The target was the lipoyl-binding domain of glycine cleavage system H protein from Gloeobacter violaceus.

Target sequence: TVVVGVTSYAVDQLGDIVFVSLPEEGDRINRGDSFGSIESVKAVEELYAPLSGTVLSVNTVAVEDPALIGSDPYGDGWLIKVR

Starting antibody Fv, with each chain numbered sequentially: VH: EVQLVESGGGLVQPGGSLRLSCAASGFDLGIYWMNWVRQAPGKGLEWVGEIKNELDSYTTHYAESVKGRFTISRDDSKNSLYLQMNSLKTEDTAVYYCARGDSDGFLYLFDEGGAAPWGQGTTVTVSS VL: DIVMTQTPLSLSVTPGQPASISCKSSQSLTYGKRYTYLNWVLQKPGQSPQRLIYEASYRDSGVPDRFSGSGSGTDFTLKISRVEAEDVGVYYCMQTRSPKTFGQGTKLEIK

The two are predicted to dock like this:
């Protein structure tokens, strides 16, 4: 199982994160394809899958409170878990 | 288990050549940037070079001390990393480690099963 | 090349006591507000190196919480709150810009 999230570098590039769109549990993602998007006050960026696999978990807390992604990117601000 | 295993070390004369291999298991090497690091007997760690992944066009960078003599390559289909060492000098004598680097500047990937691996090392001795 | 300078180069510590290792870089390693091009690596006697800390302050998987990293810009510190016998080895800071470079290492011994 692999946890996917944004790096602190990405948070610095994006600024204040206001929206995130993520796949659903059970969805298949393929390396290089978009699996979602992330929006800050300045920009919208596509999230490109760094690996192929099946989505096991989605961080619904981060979807409901996207500021969490910026404040704790390596902890509670994770995005998806992939098999 | 996530693992890196180096091989191909040995005794070689100055001016000679040697090719090291690093075999990955338990993870897809193709996702990651990879590094070679060496350690001369009784000395500290010295970075040798890196090779990035396909998304970054397999770009390589080298320490000045080895530039022009060493070439890093990878074969992602074989889950393997290589170091071709030419024009070897006695100061190249060291244990050579491969180590997994980052995968991307924007997204991280954390294996729930472990930390970023280093190999166990392979010894290169350059001696007359 | 970015020069990394560690102090002290050798440290002898009574078990249970704290330890602190300084690392200074010749150029800033901080990008933006958070990203920092600085890792800490431990090489235990007779073993391969292992990463302890990435981005100056984040513990790698399996690293005990008695290890903490801090710092920004050009000044970085690794602290061990209570040294244990298993902590002996050589500690290196490493900057991760290209070309990557290590500090000289700090040998930690038990007194």
């Amino acid at each position: 199982t692999v946890v996917v999230g944004v790096t602190s570098y990405a948070v610095d590039q994006l600024g204040d994160i206001v929206f995130v769109s993520l796949p659903e549990e059970g969805d298949r993602i393929n390396r290089g394809d978009s699996f979602g998007s992330i929006e800050s006050v300045k920009a919208v960026e596509e999230l490109y899958a760094p690996l192929s696999g099946t989505v096991l978990s989605v961080n619904t807390v981060a979807v409901e409170d996207p500021a969490l992604i910026g404040s704790d990117p390596y902890g509670d601000g994770w995005l998806i878990k992939v098999r | 288990e996530v693992q890196l295993v180096e091989s191909g070390g040995g005794l070689v004369q100055p001016g000679g050549s040697l090719r090291l291999s690093c075999a990955a298991s338990g993870f897809d090497l193709g996702i990651y940037w990879m590094n070679w690091v060496r350690q001369a007997p009784g000395k500290g760690l010295e970075w040798v070079g890196e090779i990035k992944n396909e998304l970054d066009s397999y770009t390589t960078h080298y320490a000045e001390s080895v530039k022009g003599r060493f070439t890093i390559s990878r074969d992602d289909s074989k889950n393997s990393l290589y170091l071709q060492m030419n024009s070897l000098k006695t100061e190249d004598t060291a244990v050579y480690y491969c180590a997994r680097g980052d995968s991307d500047g924007f997204l991280y990937l954390f294996d729930e099963g472990g930390a970023a691996p280093w190999g166990q090392g392979t010894t290169v001795t350059v001696s007359s | 090349d970015i020069v990394m300078t560690q102090t002290p180069l050798s440290l002898s510590v009574t078990p249970g006591q704290p330890a602190s290792i300084s690392c200074k870089s010749s150029q800033s390693l901080t990008y933006g507000k958070r990203y920092t091009y600085l890792n800490w690596v431990l090489q235990k006697p007779g073993q391969s190196p292992q990463r302890l800390i990435y981005e100056a302050s984040y513990r790698d998987s399996g690293v005990p919480d008695r290890f903490s990293g801090s710092g920004s810009g050009t000044d970085f510190t690794l602290k061990i709150s209570r040294v244990e016998a298993e902590d002996v080895g050589v500690y290196y800071c490493m900057q991760t810009r290209s070309p990557k470079t290590f500090g000289q290492g700090t040998k930690l011994e038990i007194k």

All structures and effects on binding described here were computed predictions, plausible but not measured.

## Candidate 1

Heavy Leu107→Asn/light Tyr31→Phe was predicted to bind more loosely than its parent, the starting design. In CDR-H3, Leu107 had rested on a hydrophobic patch of target Val4, Val6, Phe35 and Pro50. Asparagine kept only Val4, and its new hydrogen bond to the target Gly5 backbone probably could not repay the lost burial. Light Phe31 added target Asp12 and Gln13 to its Tyr9 contact.

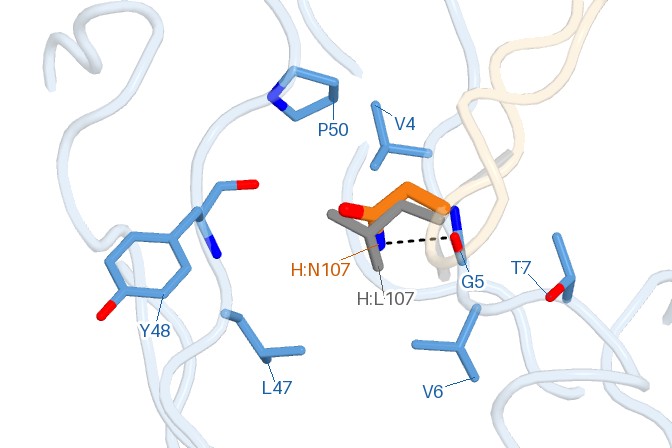
Heavy Leu107→Asn near target Val4, Val6 and Pro50, with the old side chain gray, the new one orange and target residues blue. The close-ups each come from a single predicted structure, whose polar contacts are dashed; the text counts only contacts that most of the models share.

## Candidate 2

When heavy Phe106→Leu/light Arg34→Gln was put into the binder, predicted affinity fell. Leucine preserved the CDR-H3 backbone pairing with target Thr7 but lost the ring's contacts with target Ala10, Leu14 and Glu45, suggesting insufficient reach. In CDR-L1, Gln34 also lost target Ser8, so either mutation could have contributed.

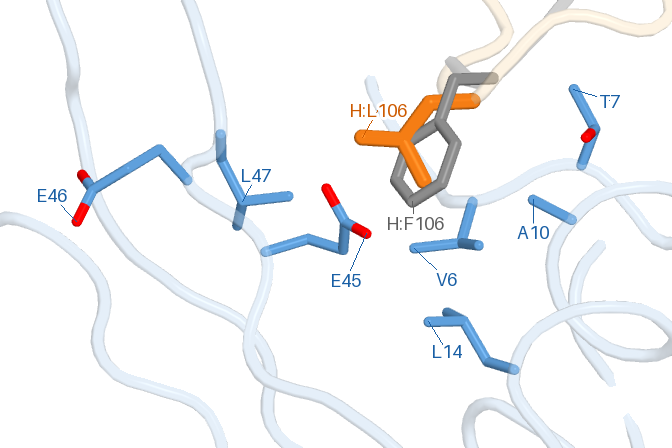
Heavy Phe106→Leu near target Thr7, Ala10, Leu14 and Glu45.

## Candidate 3

The binder was changed by heavy Tyr108→Phe/light Arg34→His, and a predicted enhancement of binding followed. Without the hydroxyl, heavy Phe108 lost a hydrogen bond to the target Pro73 backbone, but still lay along target Val4 to Thr7 and now reached Val3. Light His34 settled against target Asp12, giving up Ser8 and Gly70. Better packing may have outweighed the lost bonds, and this candidate became the parent.

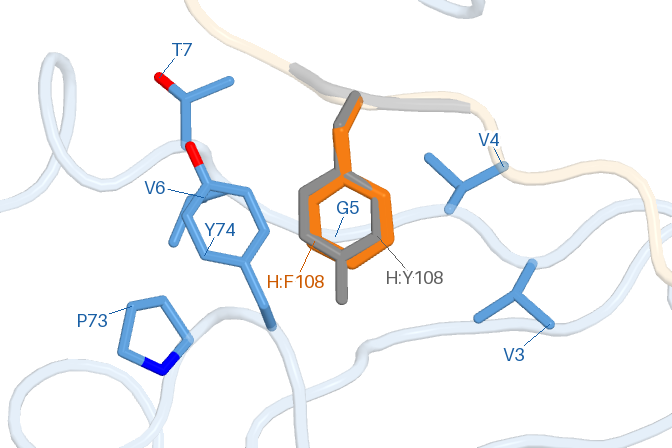
Heavy Tyr108→Phe beside target Val3 to Thr7, Pro73 and Tyr74.

## Candidate 4

In the mutant heavy Leu109→Val/light Tyr35→His, predicted binding was enhanced. The smaller heavy Val109 released target Val4 but kept Val2 and Pro50. Light His35, with its polar ring, added a hydrogen bond to target Ser8. Heavy Glu112 also gained backbone pairing with target Thr1 and contact with Lys81. Any of these changes may have helped, and both mutations were carried forward.

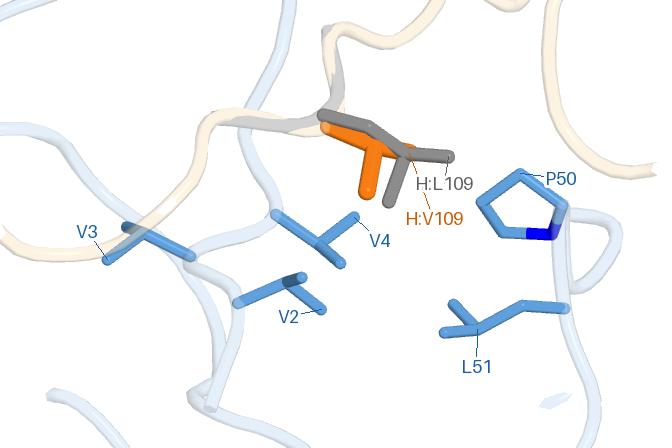
Heavy Leu109→Val near target Val2, Val4 and Pro50.

## Candidate 5

For the heavy Ser103→Phe/light Ser98→Leu variant, predicted affinity declined slightly. Heavy Phe103 reached target Tyr74 while heavy Phe110 lost it, so one ring may merely have displaced another. Heavy Leu107 also left target Pro50. Light position 98, in CDR-L3, made no lasting contact in either form.

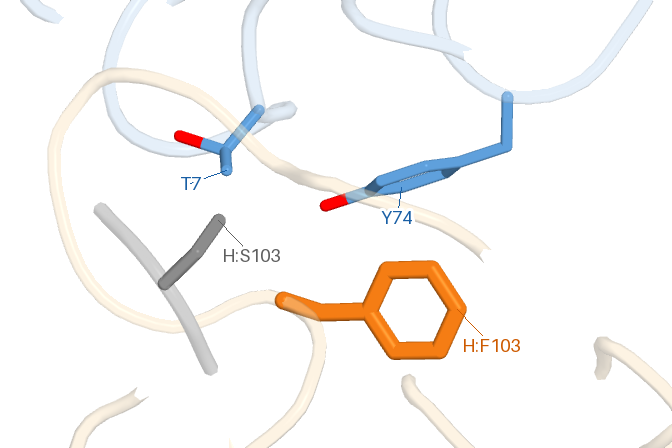
Heavy Ser103→Phe near target Thr7 and Tyr74, with the old binder overlaid on the new pose.

## Candidate 6

Heavy Phe106→Met/heavy Glu112→Ser weakened predicted binding. Methionine retained target Thr7 and Ala10 but traded Leu14 for Glu45. The short, neutral serine lost everything glutamate had supplied, including backbone pairing with target Thr1 and a salt bridge to Lys81. Both ends of the CDR-H3 contact stretch may have suffered.

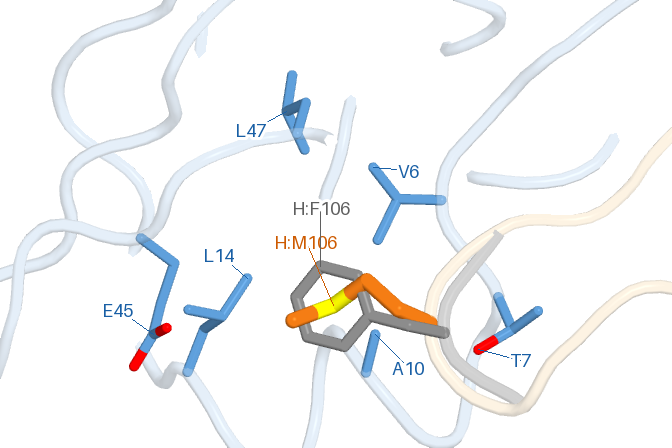
Heavy Phe106→Met near target Ala10, Leu14 and Glu45.

## Candidate 7

Heavy Asn53→Asp/heavy Gly105→Ser was predicted to bind on par with the parent, which stayed in place. In CDR-H2, Asp53 turned a marginal contact with target Arg31 into a salt bridge, while heavy Ser105 kept glycine's backbone bond to target Thr7. The loss of light Glu55's hydrogen bond to target Tyr74 may have offset any gain.

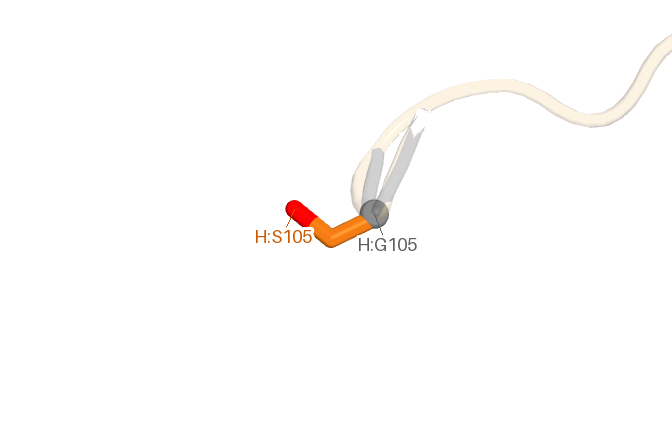
Heavy Gly105→Ser, with no target residue near enough to draw.

## Candidate 8

When heavy Asp56→Asn/heavy Gly101→Gln was introduced, predicted affinity rose slightly. Neither position, in CDR-H2 and CDR-H3 respectively, held the target before or after. Target Arg31 exchanged a bond with the heavy Gly30 backbone for a salt bridge with heavy Asp28, but the contacts offered no clear explanation. This candidate became the parent.

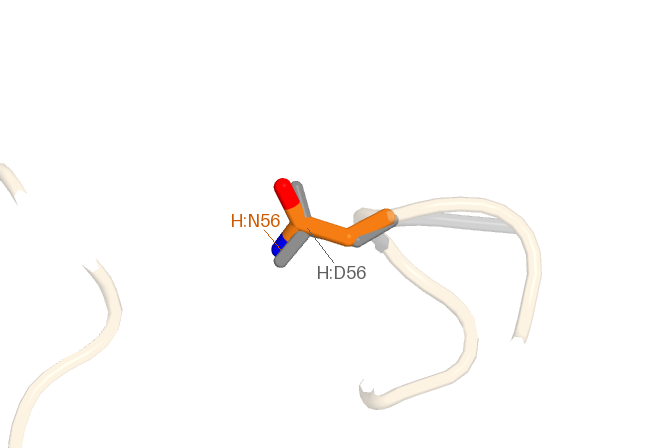
Heavy Asp56→Asn, with no target residue within drawing range.

## Candidate 9

The binder was changed by heavy Ser103→Phe/heavy Gly114→Glu, with no net effect on predicted binding. Serine had only grazed target Thr7, whereas phenylalanine lay against target Tyr74. Heavy position 114 stayed off the interface. Another ring beside this already well-covered tyrosine apparently added little.

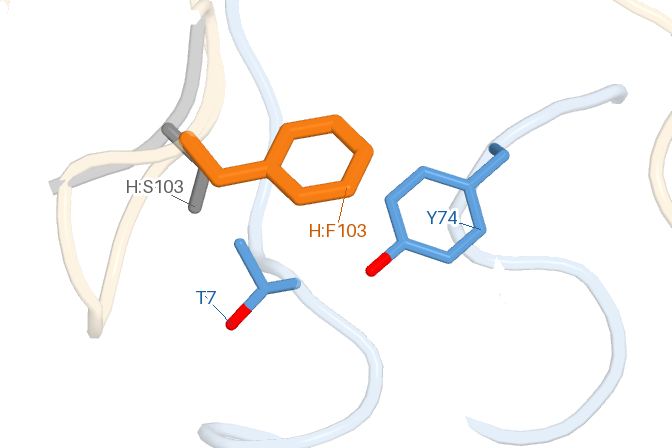
Heavy Ser103→Phe beside target Thr7 and Tyr74.

## Candidate 10

In the mutant heavy Phe108→Tyr/light His35→Tyr, predicted binding was preserved. Heavy Tyr108 regained its hydrogen bond to the target Pro73 backbone, while light Tyr35 lacked histidine's bond to target Ser8. The effects may have cancelled, or both may have been small.

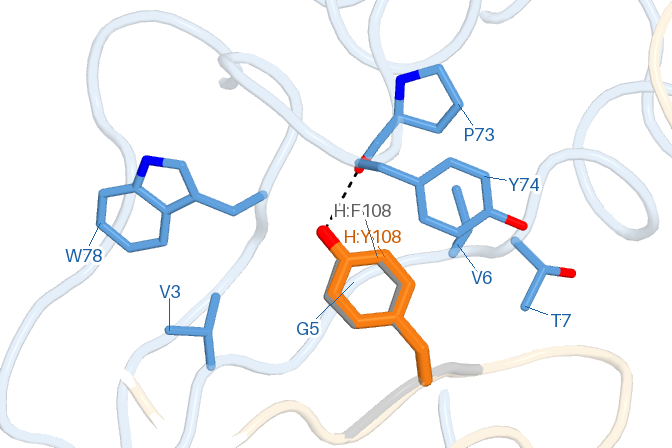
Heavy Phe108→Tyr near target Gly5, Pro73 and Tyr74.

## Candidate 11

For the heavy Ser103→Phe/heavy Ala116→Pro variant, predicted affinity declined. Heavy Phe103 touched target Thr7 and Tyr74, while heavy Glu112 lost packing against target Thr1 and Lys81. Heavy position 116 made no stable contact either way. Since heavy Phe103 had cost little or nothing in other pairings, the rigid proline may have strained CDR-H3.

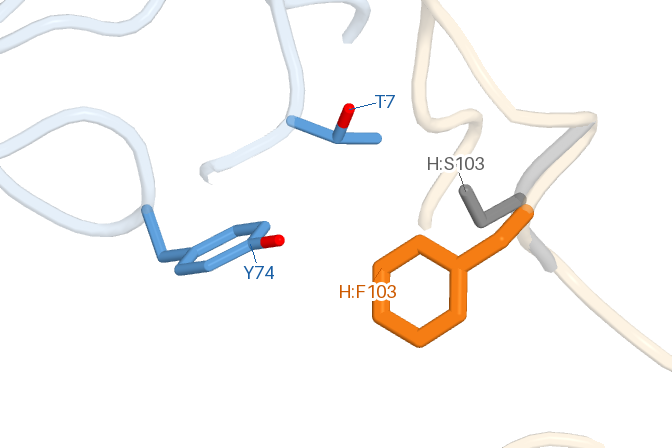
Heavy Ser103→Phe with target Thr7 and Tyr74.

## Candidate 12

Heavy Phe108→Tyr/light His34→Arg left predicted binding as it was. Tyrosine again bonded to the target Pro73 backbone, and arginine left target Ser8 while bonding to the backbone of Gly70 and Ser71. This reversed candidate 3 without an evident penalty, suggesting that the earlier benefit depended on the surrounding sequence.

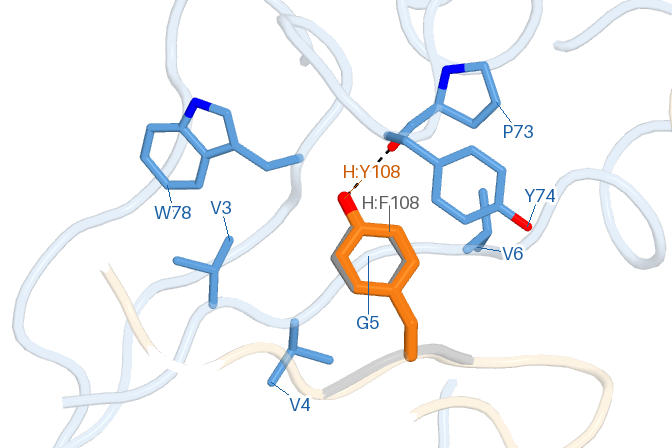
Heavy Phe108→Tyr beside target Val3 to Val6, Pro73 and Tyr74.

## Candidate 13

Heavy Ser103→Asn/heavy Phe110→Leu was expected to bind about as tightly as the parent. Leucine kept the backbone pairing with target Val3 but lost the ring's contact with Tyr74. The heavy Asn103 backbone formed a hydrogen bond to that same tyrosine, possibly compensating.

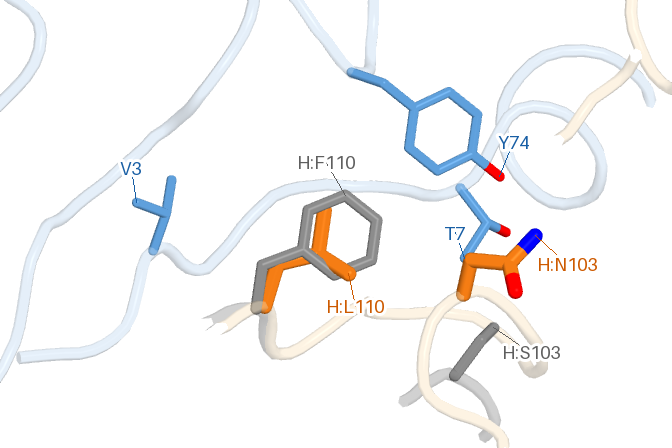
Heavy Ser103→Asn/heavy Phe110→Leu near target Val3, Thr7 and Tyr74.

## Candidate 14

When light His34→Arg/light His35→Tyr was put into the binder, predicted affinity held. Arginine exchanged packing against target Val11 and Asp12 for a bond to the Gly70 backbone, and tyrosine dropped the bond to target Ser8. Both still gripped target Asp12 through their backbones, which may explain the tolerance.

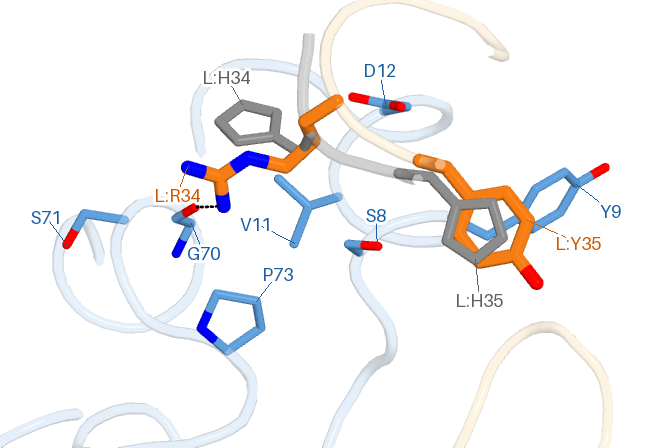
Light His34→Arg/light His35→Tyr near target Ser8, Tyr9, Asp12 and Gly70.

## Candidate 15

The binder was changed by heavy Phe110→Val/light His35→Leu, and a predicted impairment of binding followed. Valine lost target Tyr74, and leucine could not hydrogen-bond to target Ser8. Each loss had been tolerated elsewhere, so the cost may have come from combining them or from neighbouring shifts: heavy Phe106 left target Leu14, and light Tyr31 left target Tyr9.

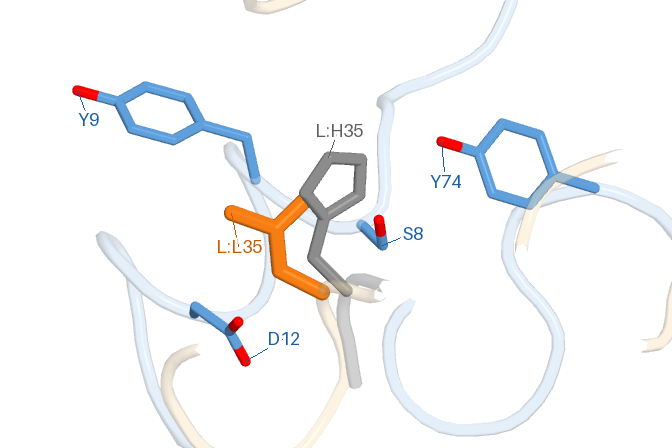
Light His35→Leu near target Ser8, Tyr9 and Asp12.

## Candidate 16

In the mutant light Gly32→Lys/light His35→Trp, predicted binding was preserved. Glycine had scarcely met target Asp12, whereas lysine leaned on it and bonded to target Gln13. Tryptophan still covered target Ser8 and Tyr9 but lacked the Ser8 hydrogen bond, and light Lys33 lost its backbone bond to target Asp12. Gains and losses apparently balanced.

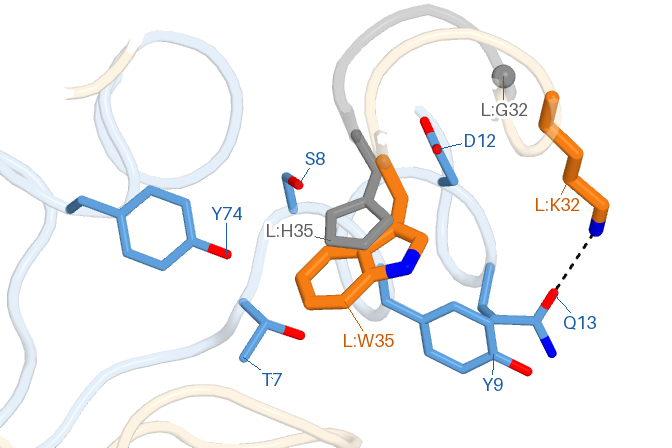
Light Gly32→Lys/light His35→Trp near target Ser8, Tyr9, Asp12 and Gln13.

## The resulting design

Candidate 8 ranked best overall, with a confidently modelled interface and far better predicted binding than the start. It carried heavy Asp56→Asn/Gly101→Gln/Tyr108→Phe/Leu109→Val and light Arg34→His/Tyr35→His. These mutations arrived in pairs, so none could be credited alone.

Final sequence: VH: EVQLVESGGGLVQPGGSLRLSCAASGFDLGIYWMNWVRQAPGKGLEWVGEIKNELNSYTTHYAESVKGRFTISRDDSKNSLYLQMNSLKTEDTAVYYCARQDSDGFLFVFDEGGAAPWGQGTTVTVSS VL: DIVMTQTPLSLSVTPGQPASISCKSSQSLTYGKHHTYLNWVLQKPGQSPQRLIYEASYRDSGVPDRFSGSGSGTDFTLKISRVEAEDVGVYYCMQTRSPKTFGQGTKLEIK

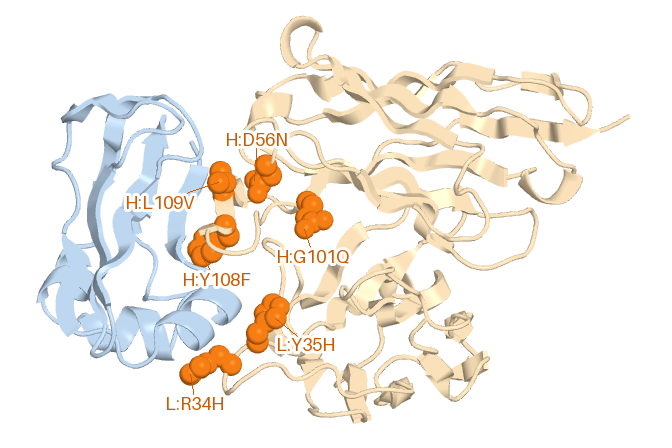
The final complex, with the target pale blue, the binder pale orange and side chains differing from the start as orange spheres.

## What the predictions favored

The predictions favored a CDR-H3 whose backbone paired with target Thr7, Gly5, Val3 and Thr1 through heavy positions 106, 108, 110 and 112. Along this heavy-chain stretch they preferred phenylalanine at 106 against target Ala10 and Leu14, leucine at 107 and valine at 109 around target Pro50, and glutamate at 112 opposite target Lys81. Heavy 108 accepted phenylalanine or tyrosine. Phenylalanine at heavy 110 covered target Tyr74 alongside light Tyr54, Glu55 and Tyr58, although leucine was tolerated in one pairing.

CDR-L1 held target Asp12 largely through its backbone and allowed more variety: histidine or arginine at light 34, and histidine, tyrosine or tryptophan at light 35.

Within the pairs tried, the predictions disfavored a polar residue at heavy 107, nonaromatic replacements at heavy 106, serine at heavy 112, proline at heavy 116, and removing the rings at heavy 110 and light 35 together. Extra peripheral contacts, such as a ring at heavy 103 or a salt bridge from heavy 53, brought no evident predicted gain.